The target is a phage associated protein from Cellulomonas.

Target sequence: MVILGDAIAAELPGLRAEAEARMRDTCAVRRVTGTATDAAGNVTPTLSEPVYGPGLAPHAGKCRVQATAAQEQTASLAEHTMTLQRYTVHVPVAAFEPAVGDVITIVDAVDDEHLAGRTFRVVALLHKSQATAYRLGVQEVTR

Starting nanobody, numbered sequentially along the chain: QVQLVESGGGLVQPGRSLRLSCAASGYALSEWIRAWYRQAPGKQRELVASITKRGRTDYADSVKGRFTISRDNGKNTVYLQMNSLKPEDTAVYYCNVGGDFYWGQGTQVTVSS

The two are predicted to dock like this:
């Protein structure tokens, strides 16, 4: 006998495989491990070796990069303008243990090739229980 | 562990050519955007040229028509052909993969009479 909760659990592997089939992009993820001061006195984060990415089984960094509705903030000092663009990065469930502050570099984006080489910071974990993919809210850290 | 090794730098007269090479070890970088950056003394590092996984290239305005980026995925190598060199091209040239992800140690290019 299949109860409703058991029916959902039985379908999750197939739904996750379908979500993974749509992940045509590639990313690499590094974790912040501390900070360092460079020769000019700037404080920058130090980063781990990749915890997810090309050359790492089983997923080799597959993901889906999706632009969300842009929210633009403009600081009205004559010499300063800031624009905030948001993206969502989808990765397979249990691909790694994502955390706010993780650094994501886009290795390749099939439909948006100019994103290659751009770096983002995870600012939100958007996936829920029984998710078909991990969904990461990110903001670009490089101007 | 990926390591990037640049070669081909040196001292040359204006108008001459150099070819920089960057060989990667560790694993294949064919999936990654690859680039050359340069940094002159007292200046910020600047993008010179990039080539994407699918072969799309981009160049700084100051080098368009003179420099050509290319790759050989079978040798896990990226190249920068630098023609019609000018004194303004004097800098340390760095191989780069994946934006800020992997950097080489740099090779000096000096263009002077």

All structures and binding outcomes here are computed predictions, not measurements.

## Step 1: F101N

Phe101, in the binder's CDR3, rests against the target's Ala28, Arg30, Pro50 and Thr105. The F101N variant is predicted to bind much less tightly than the baseline, here the starting design. No reliable pose emerges, perhaps because a small polar amide cannot cover the same surface as the ring.

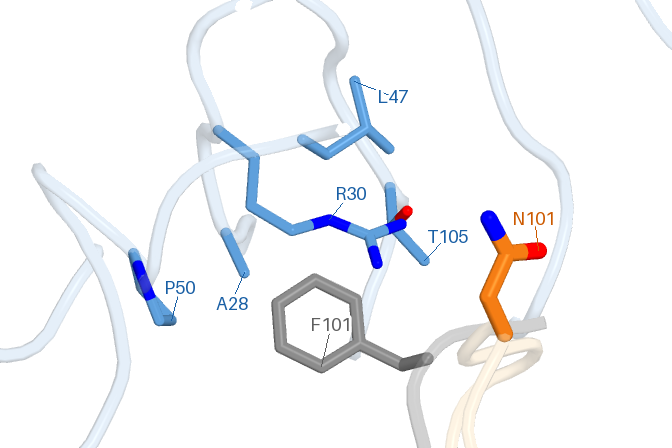
F101N, overlaid on the earlier pose, near target Ala28, Arg30, Pro50 and Thr105, with the old side chain gray, the new one orange and target residues blue. The close-ups each come from a single predicted structure, whose polar contacts are dashed; the text follows the consensus of the predictions, so the two can differ.

## Step 2: F101L

F101L replaces the same ring with a branched hydrophobic side chain. The swap destabilizes the modelled complex. Its pose is uncertain, but hydrophobicity alone seems insufficient here.

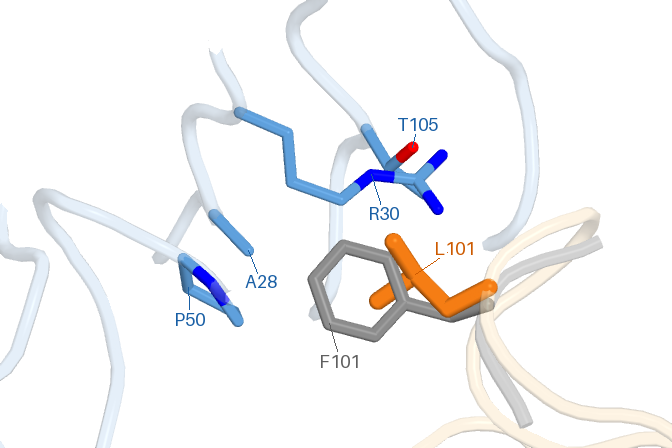
F101L with target Ala28, Arg30, Pro50 and Thr105.

## Step 3: R54K

Arg54, in the binder's CDR2, forms salt bridges with the target's Asp108 and Glu113 and lies against Val110 and Glu113. R54K is expected to leave the binder holding the target far more weakly. The variant cannot be placed confidently. Lysine keeps the charge but lacks arginine's broad guanidinium group, which may be needed to span the acidic pair.

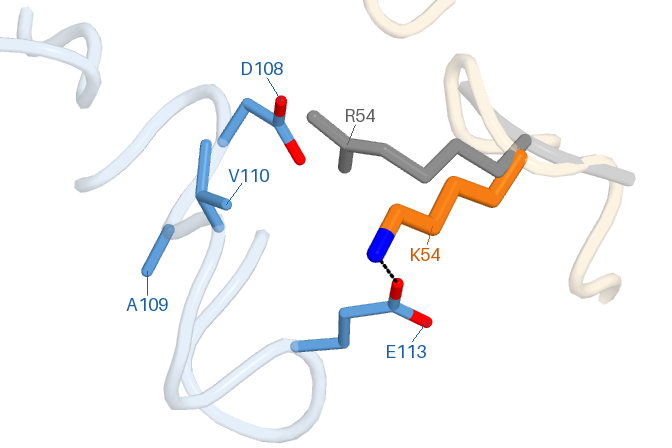
R54K with target Asp108, Val110 and Glu113.

## Step 4: W32Y

Trp32, in the binder's CDR1, contacts the target's Pro54 and Val107. The W32Y variant is predicted to bind much less tightly than the baseline. No dependable pose results. Tyrosine's smaller ring may cover this nonpolar patch less well than the indole.

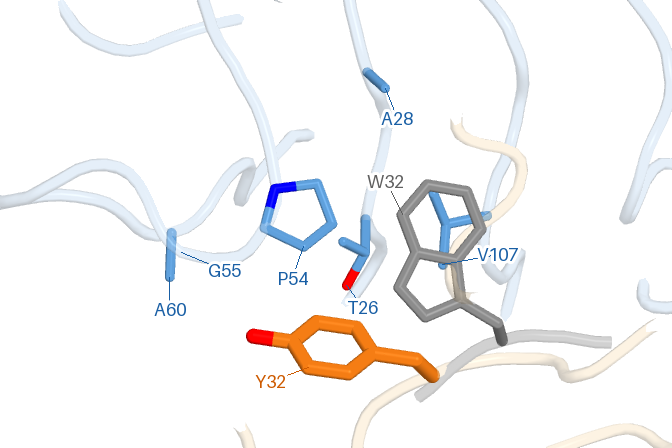
W32Y with nearby target residues, including Pro54 and Val107.

## Step 5: I33V

The binder's Ile33, also in CDR1, sits against the target's Ala116. I33V destabilizes the computed complex. The pose is unresolved, though the shorter valine may reach Ala116 less well.

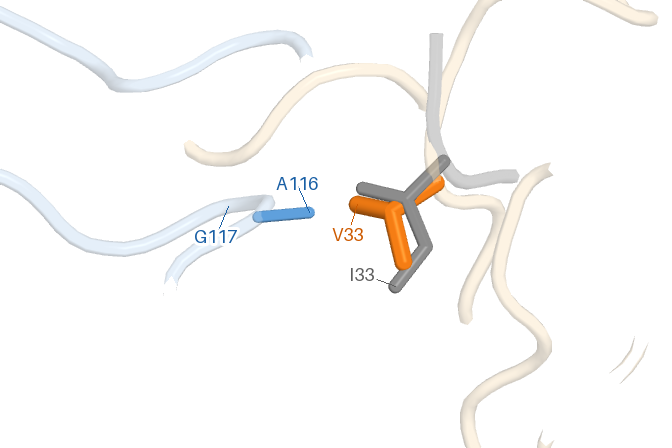
I33V with target Ala116 and Gly117.

## Step 6: I33R

I33R puts a long, positive side chain at the same contact with Ala116. The swap is expected to leave the binder gripping the target more tightly, and it enters the baseline.

Arg33 still touches Ala116 and forms no salt bridge. Elsewhere, the binder's Glu31 comes close to the target's like-charged Asp108. These contacts do not explain the gain, although greater reach or added positive charge near an acidic surface could contribute.

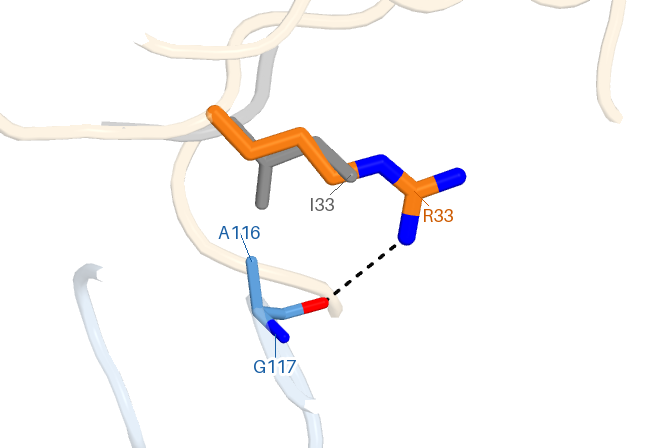
I33R with target Ala116 and Gly117.

## Step 7: G99D

Gly99, in the binder's CDR3, only grazes the target's Gly117. The G99D variant is predicted to bind less tightly than the I33R baseline.

Asp99 makes a backbone-to-backbone hydrogen bond with Gly117, lies against Gly117 and Arg118, and hydrogen-bonds to the backbone of Thr119. The binder's Trp32 also gains contact with the target's Thr105. However, the salt bridge between binder Asp100 and target Arg30 disappears, and that loss may outweigh the additions.

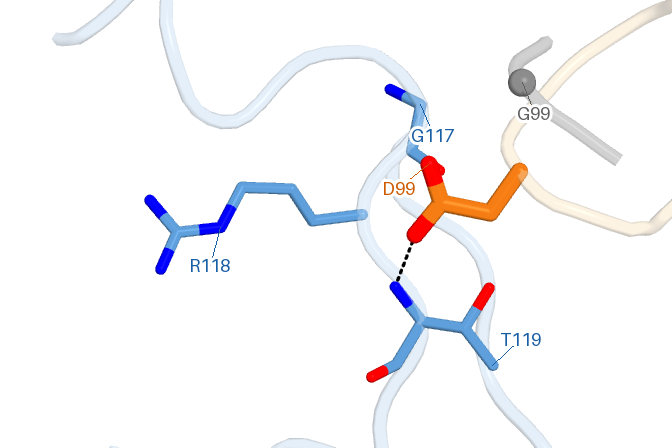
G99D with target Gly117, Arg118 and Thr119.

## Step 8: F101N

F101N returns, now alongside Arg33, with the binder's Phe101 still covering the target's Ala28, Arg30, Pro50 and Thr105. The swap strongly destabilizes the modelled complex. Again there is no reliable pose, suggesting that Arg33 cannot compensate for the missing ring.

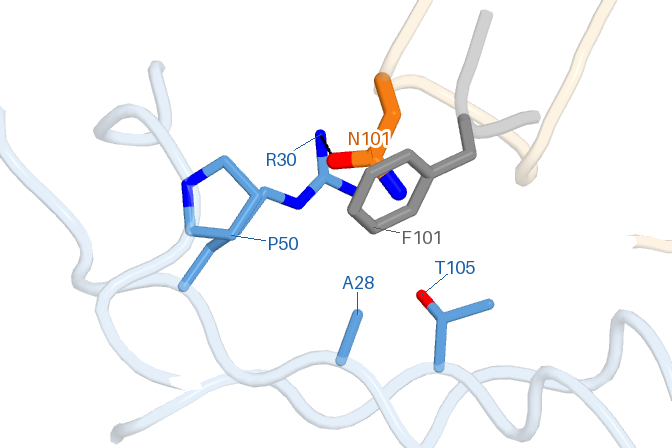
F101N with target Ala28, Arg30, Pro50 and Thr105.

## Step 9: T52L

Thr52, in the binder's CDR2, touches the target's Glu113 and hydrogen-bonds to it. T52L is expected to leave the binder holding the target far more tightly, and the baseline becomes I33R+T52L.

Leu52 gives up the hydrogen bond but stays against Glu113, and the binder's Glu31 no longer crowds the target's Asp108. A larger nonpolar side chain may fit better along the glutamate's carbon chain, and relief of the charge repulsion may also help.

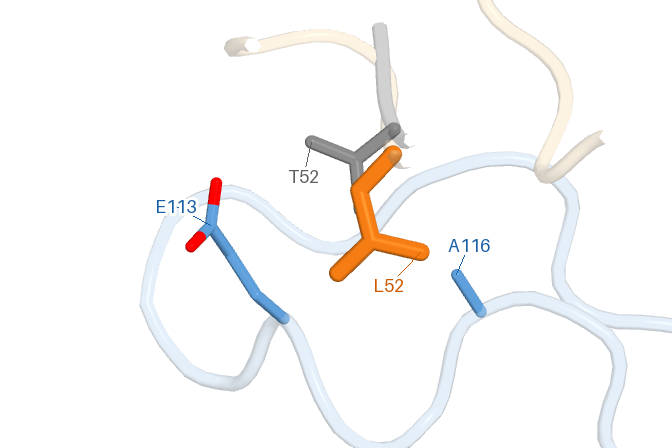
T52L with target Glu113 and Ala116.

## Step 10: R54M

In this baseline, the binder's Arg54 bridges the target's Asp108 and Glu113 and touches Val110. The R54M variant is predicted to bind much less tightly. Its placement is uncertain. Methionine is long and flexible but cannot form salt bridges, which likely accounts for the loss.

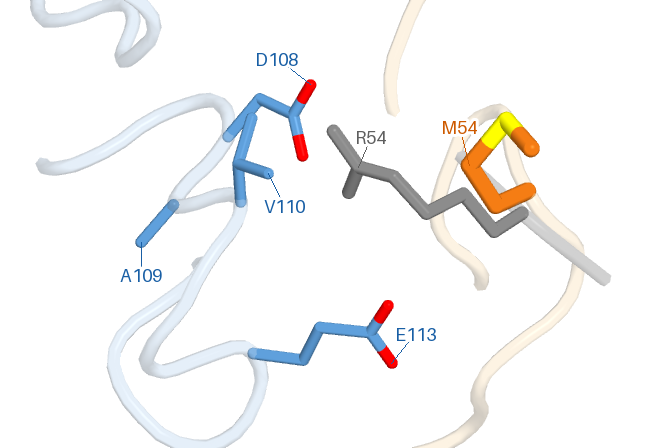
R54M with target Asp108, Val110 and Glu113.

## Step 11: G98F

Gly98, in the binder's CDR3, lightly brushes the target's Thr105 and Gly117. G98F greatly destabilizes the computed complex. No convincing pose is found. There may be no room for a side chain here, or the loop may need glycine's backbone freedom.

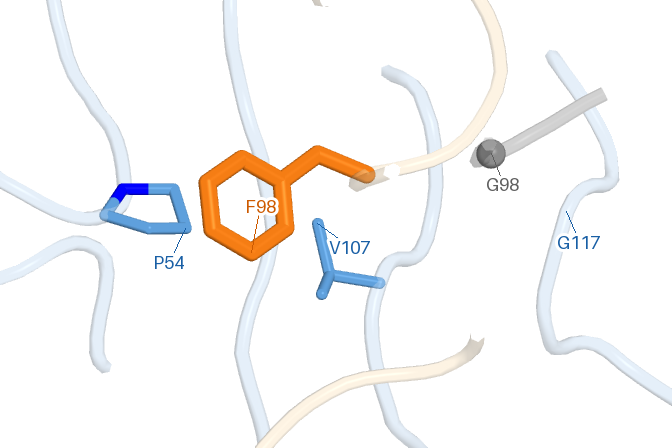
G98F with target Pro54, Val107 and Gly117.

## Step 12: R54H

R54H places an imidazole where the binder's arginine meets the target's Asp108, Val110 and Glu113. The swap is expected to leave binding far weaker, and the pose is unresolved. Histidine is shorter and mostly neutral, so, like lysine and methionine, it probably cannot engage the acidic pair as arginine does.

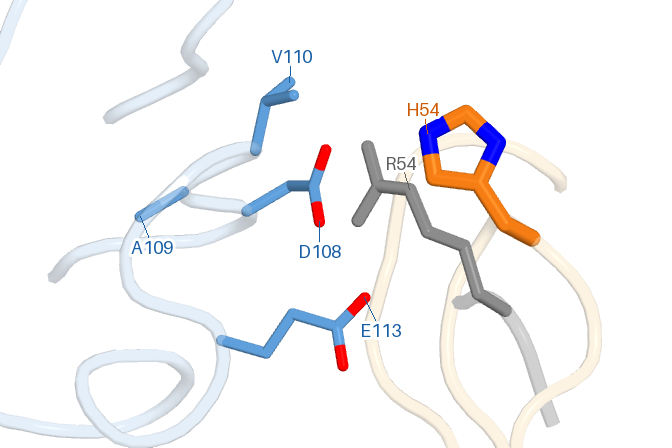
R54H with target Asp108, Val110 and Glu113.

## Step 13: F101I

F101I puts a beta-branched side chain where the binder's ring meets the target's Ala28, Arg30, Pro50 and Thr105. The variant is predicted to bind much less tightly than the baseline. Ile101 keeps Arg30 and Thr105 but loses Ala28 and Pro50. Together with the asparagine and leucine results, this suggests that the patch needs the breadth of a flat ring.

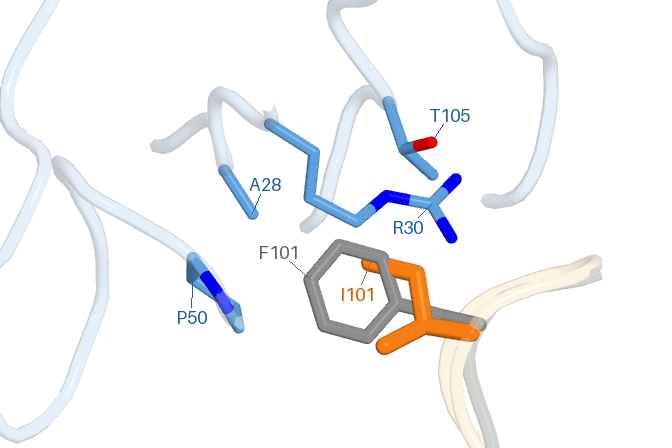
F101I with target Ala28, Arg30, Pro50 and Thr105.

## Step 14: G98L

G98L adds an aliphatic side chain where the binder's glycine skims the target's Thr105 and Gly117. It sharply destabilizes the modelled complex. As with phenylalanine, no trustworthy pose emerges, consistent with crowding or a disturbed loop.

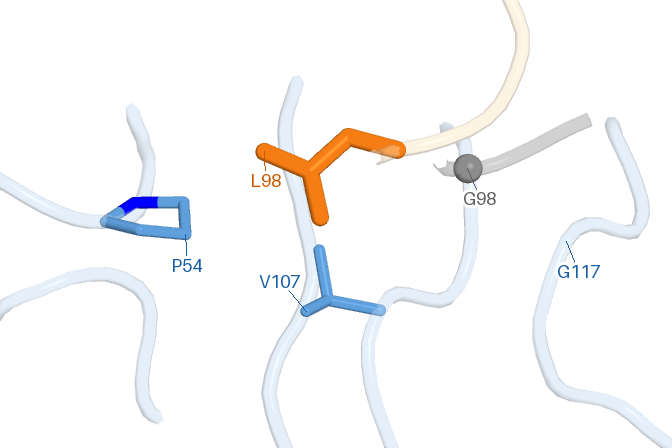
G98L with target Pro54, Val107 and Gly117.

## Step 15: R33I

The binder's Arg33 rests on the target's Ala116, and R33I restores the original residue while keeping Leu52. The reversal is expected to leave binding far weaker. Ile33 also touches Ala116, so the contacts again offer no explanation, but arginine evidently still matters with Leu52 present.

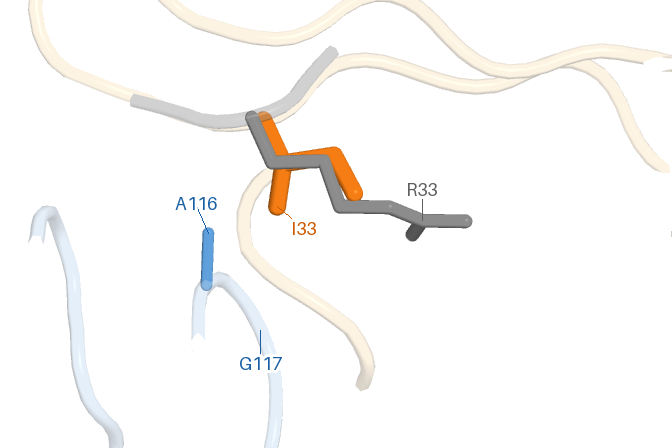
R33I with target Ala116 and Gly117.

## Step 16: G98S

G98S introduces a small polar side chain at the binder's glancing contact with the target's Thr105 and Gly117. The variant is predicted to bind much less tightly than the baseline and cannot be placed reliably. Since even serine is costly, the position probably needs either a very close approach or a backbone shape suited to glycine.

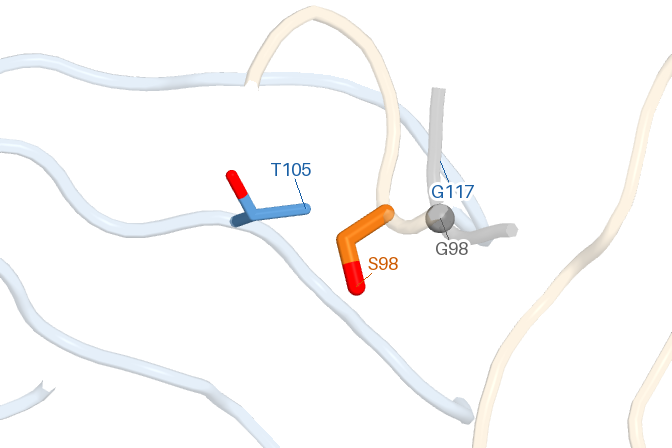
G98S with target Thr105 and Gly117.

## Final design

The best design overall is I33R+T52L: QVQLVESGGGLVQPGRSLRLSCAASGYALSEWRRAWYRQAPGKQRELVASILKRGRTDYADSVKGRFTISRDNGKNTVYLQMNSLKPEDTAVYYCNVGGDFYWGQGTQVTVSS

It is predicted to bind far more tightly than the starting nanobody, with moderate confidence in the modelled interface.

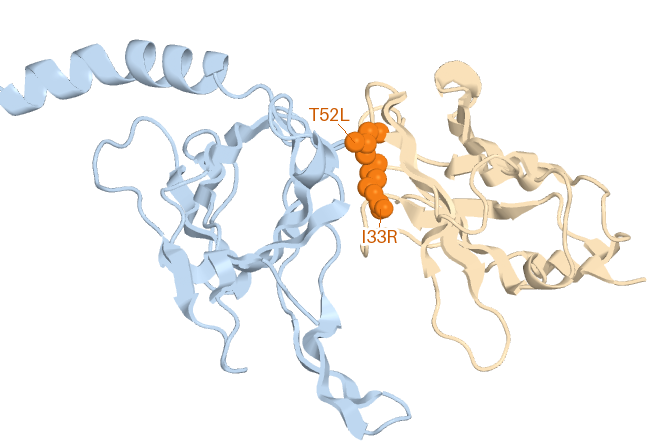
The final complex, with the target pale blue, the binder pale orange and the side chains changed by I33R+T52L as orange spheres.

## What the predictions favor

On the target's largely nonpolar patch, the predictions favor large aromatic side chains: binder Phe101 over Ala28, Arg30, Pro50 and Thr105, and binder Trp32 over Ala28, Pro54 and Val107. At the target's acidic Asp108 and Glu113, they favor arginine at binder position 54, with nonpolar Leu52 against Glu113 in preference to a hydrogen-bonding threonine. Beside the target's Ala116, they favor arginine at binder position 33, for reasons that remain unclear.

Other binder residues support the final model but were never varied. Tyr27 lies on the target's Pro54 and Gly55, Glu31 hydrogen-bonds to Thr26, and Lys53 forms a salt bridge with Asp108.

The predictions argue against smaller side chains at binder positions 32, 33 and 101, and against replacing Arg54, even with lysine. They also favor keeping glycine at position 98, where small and large replacements alike are costly, and avoiding aspartate at position 99, where new contacts come with the loss of the salt bridge between binder Asp100 and target Arg30.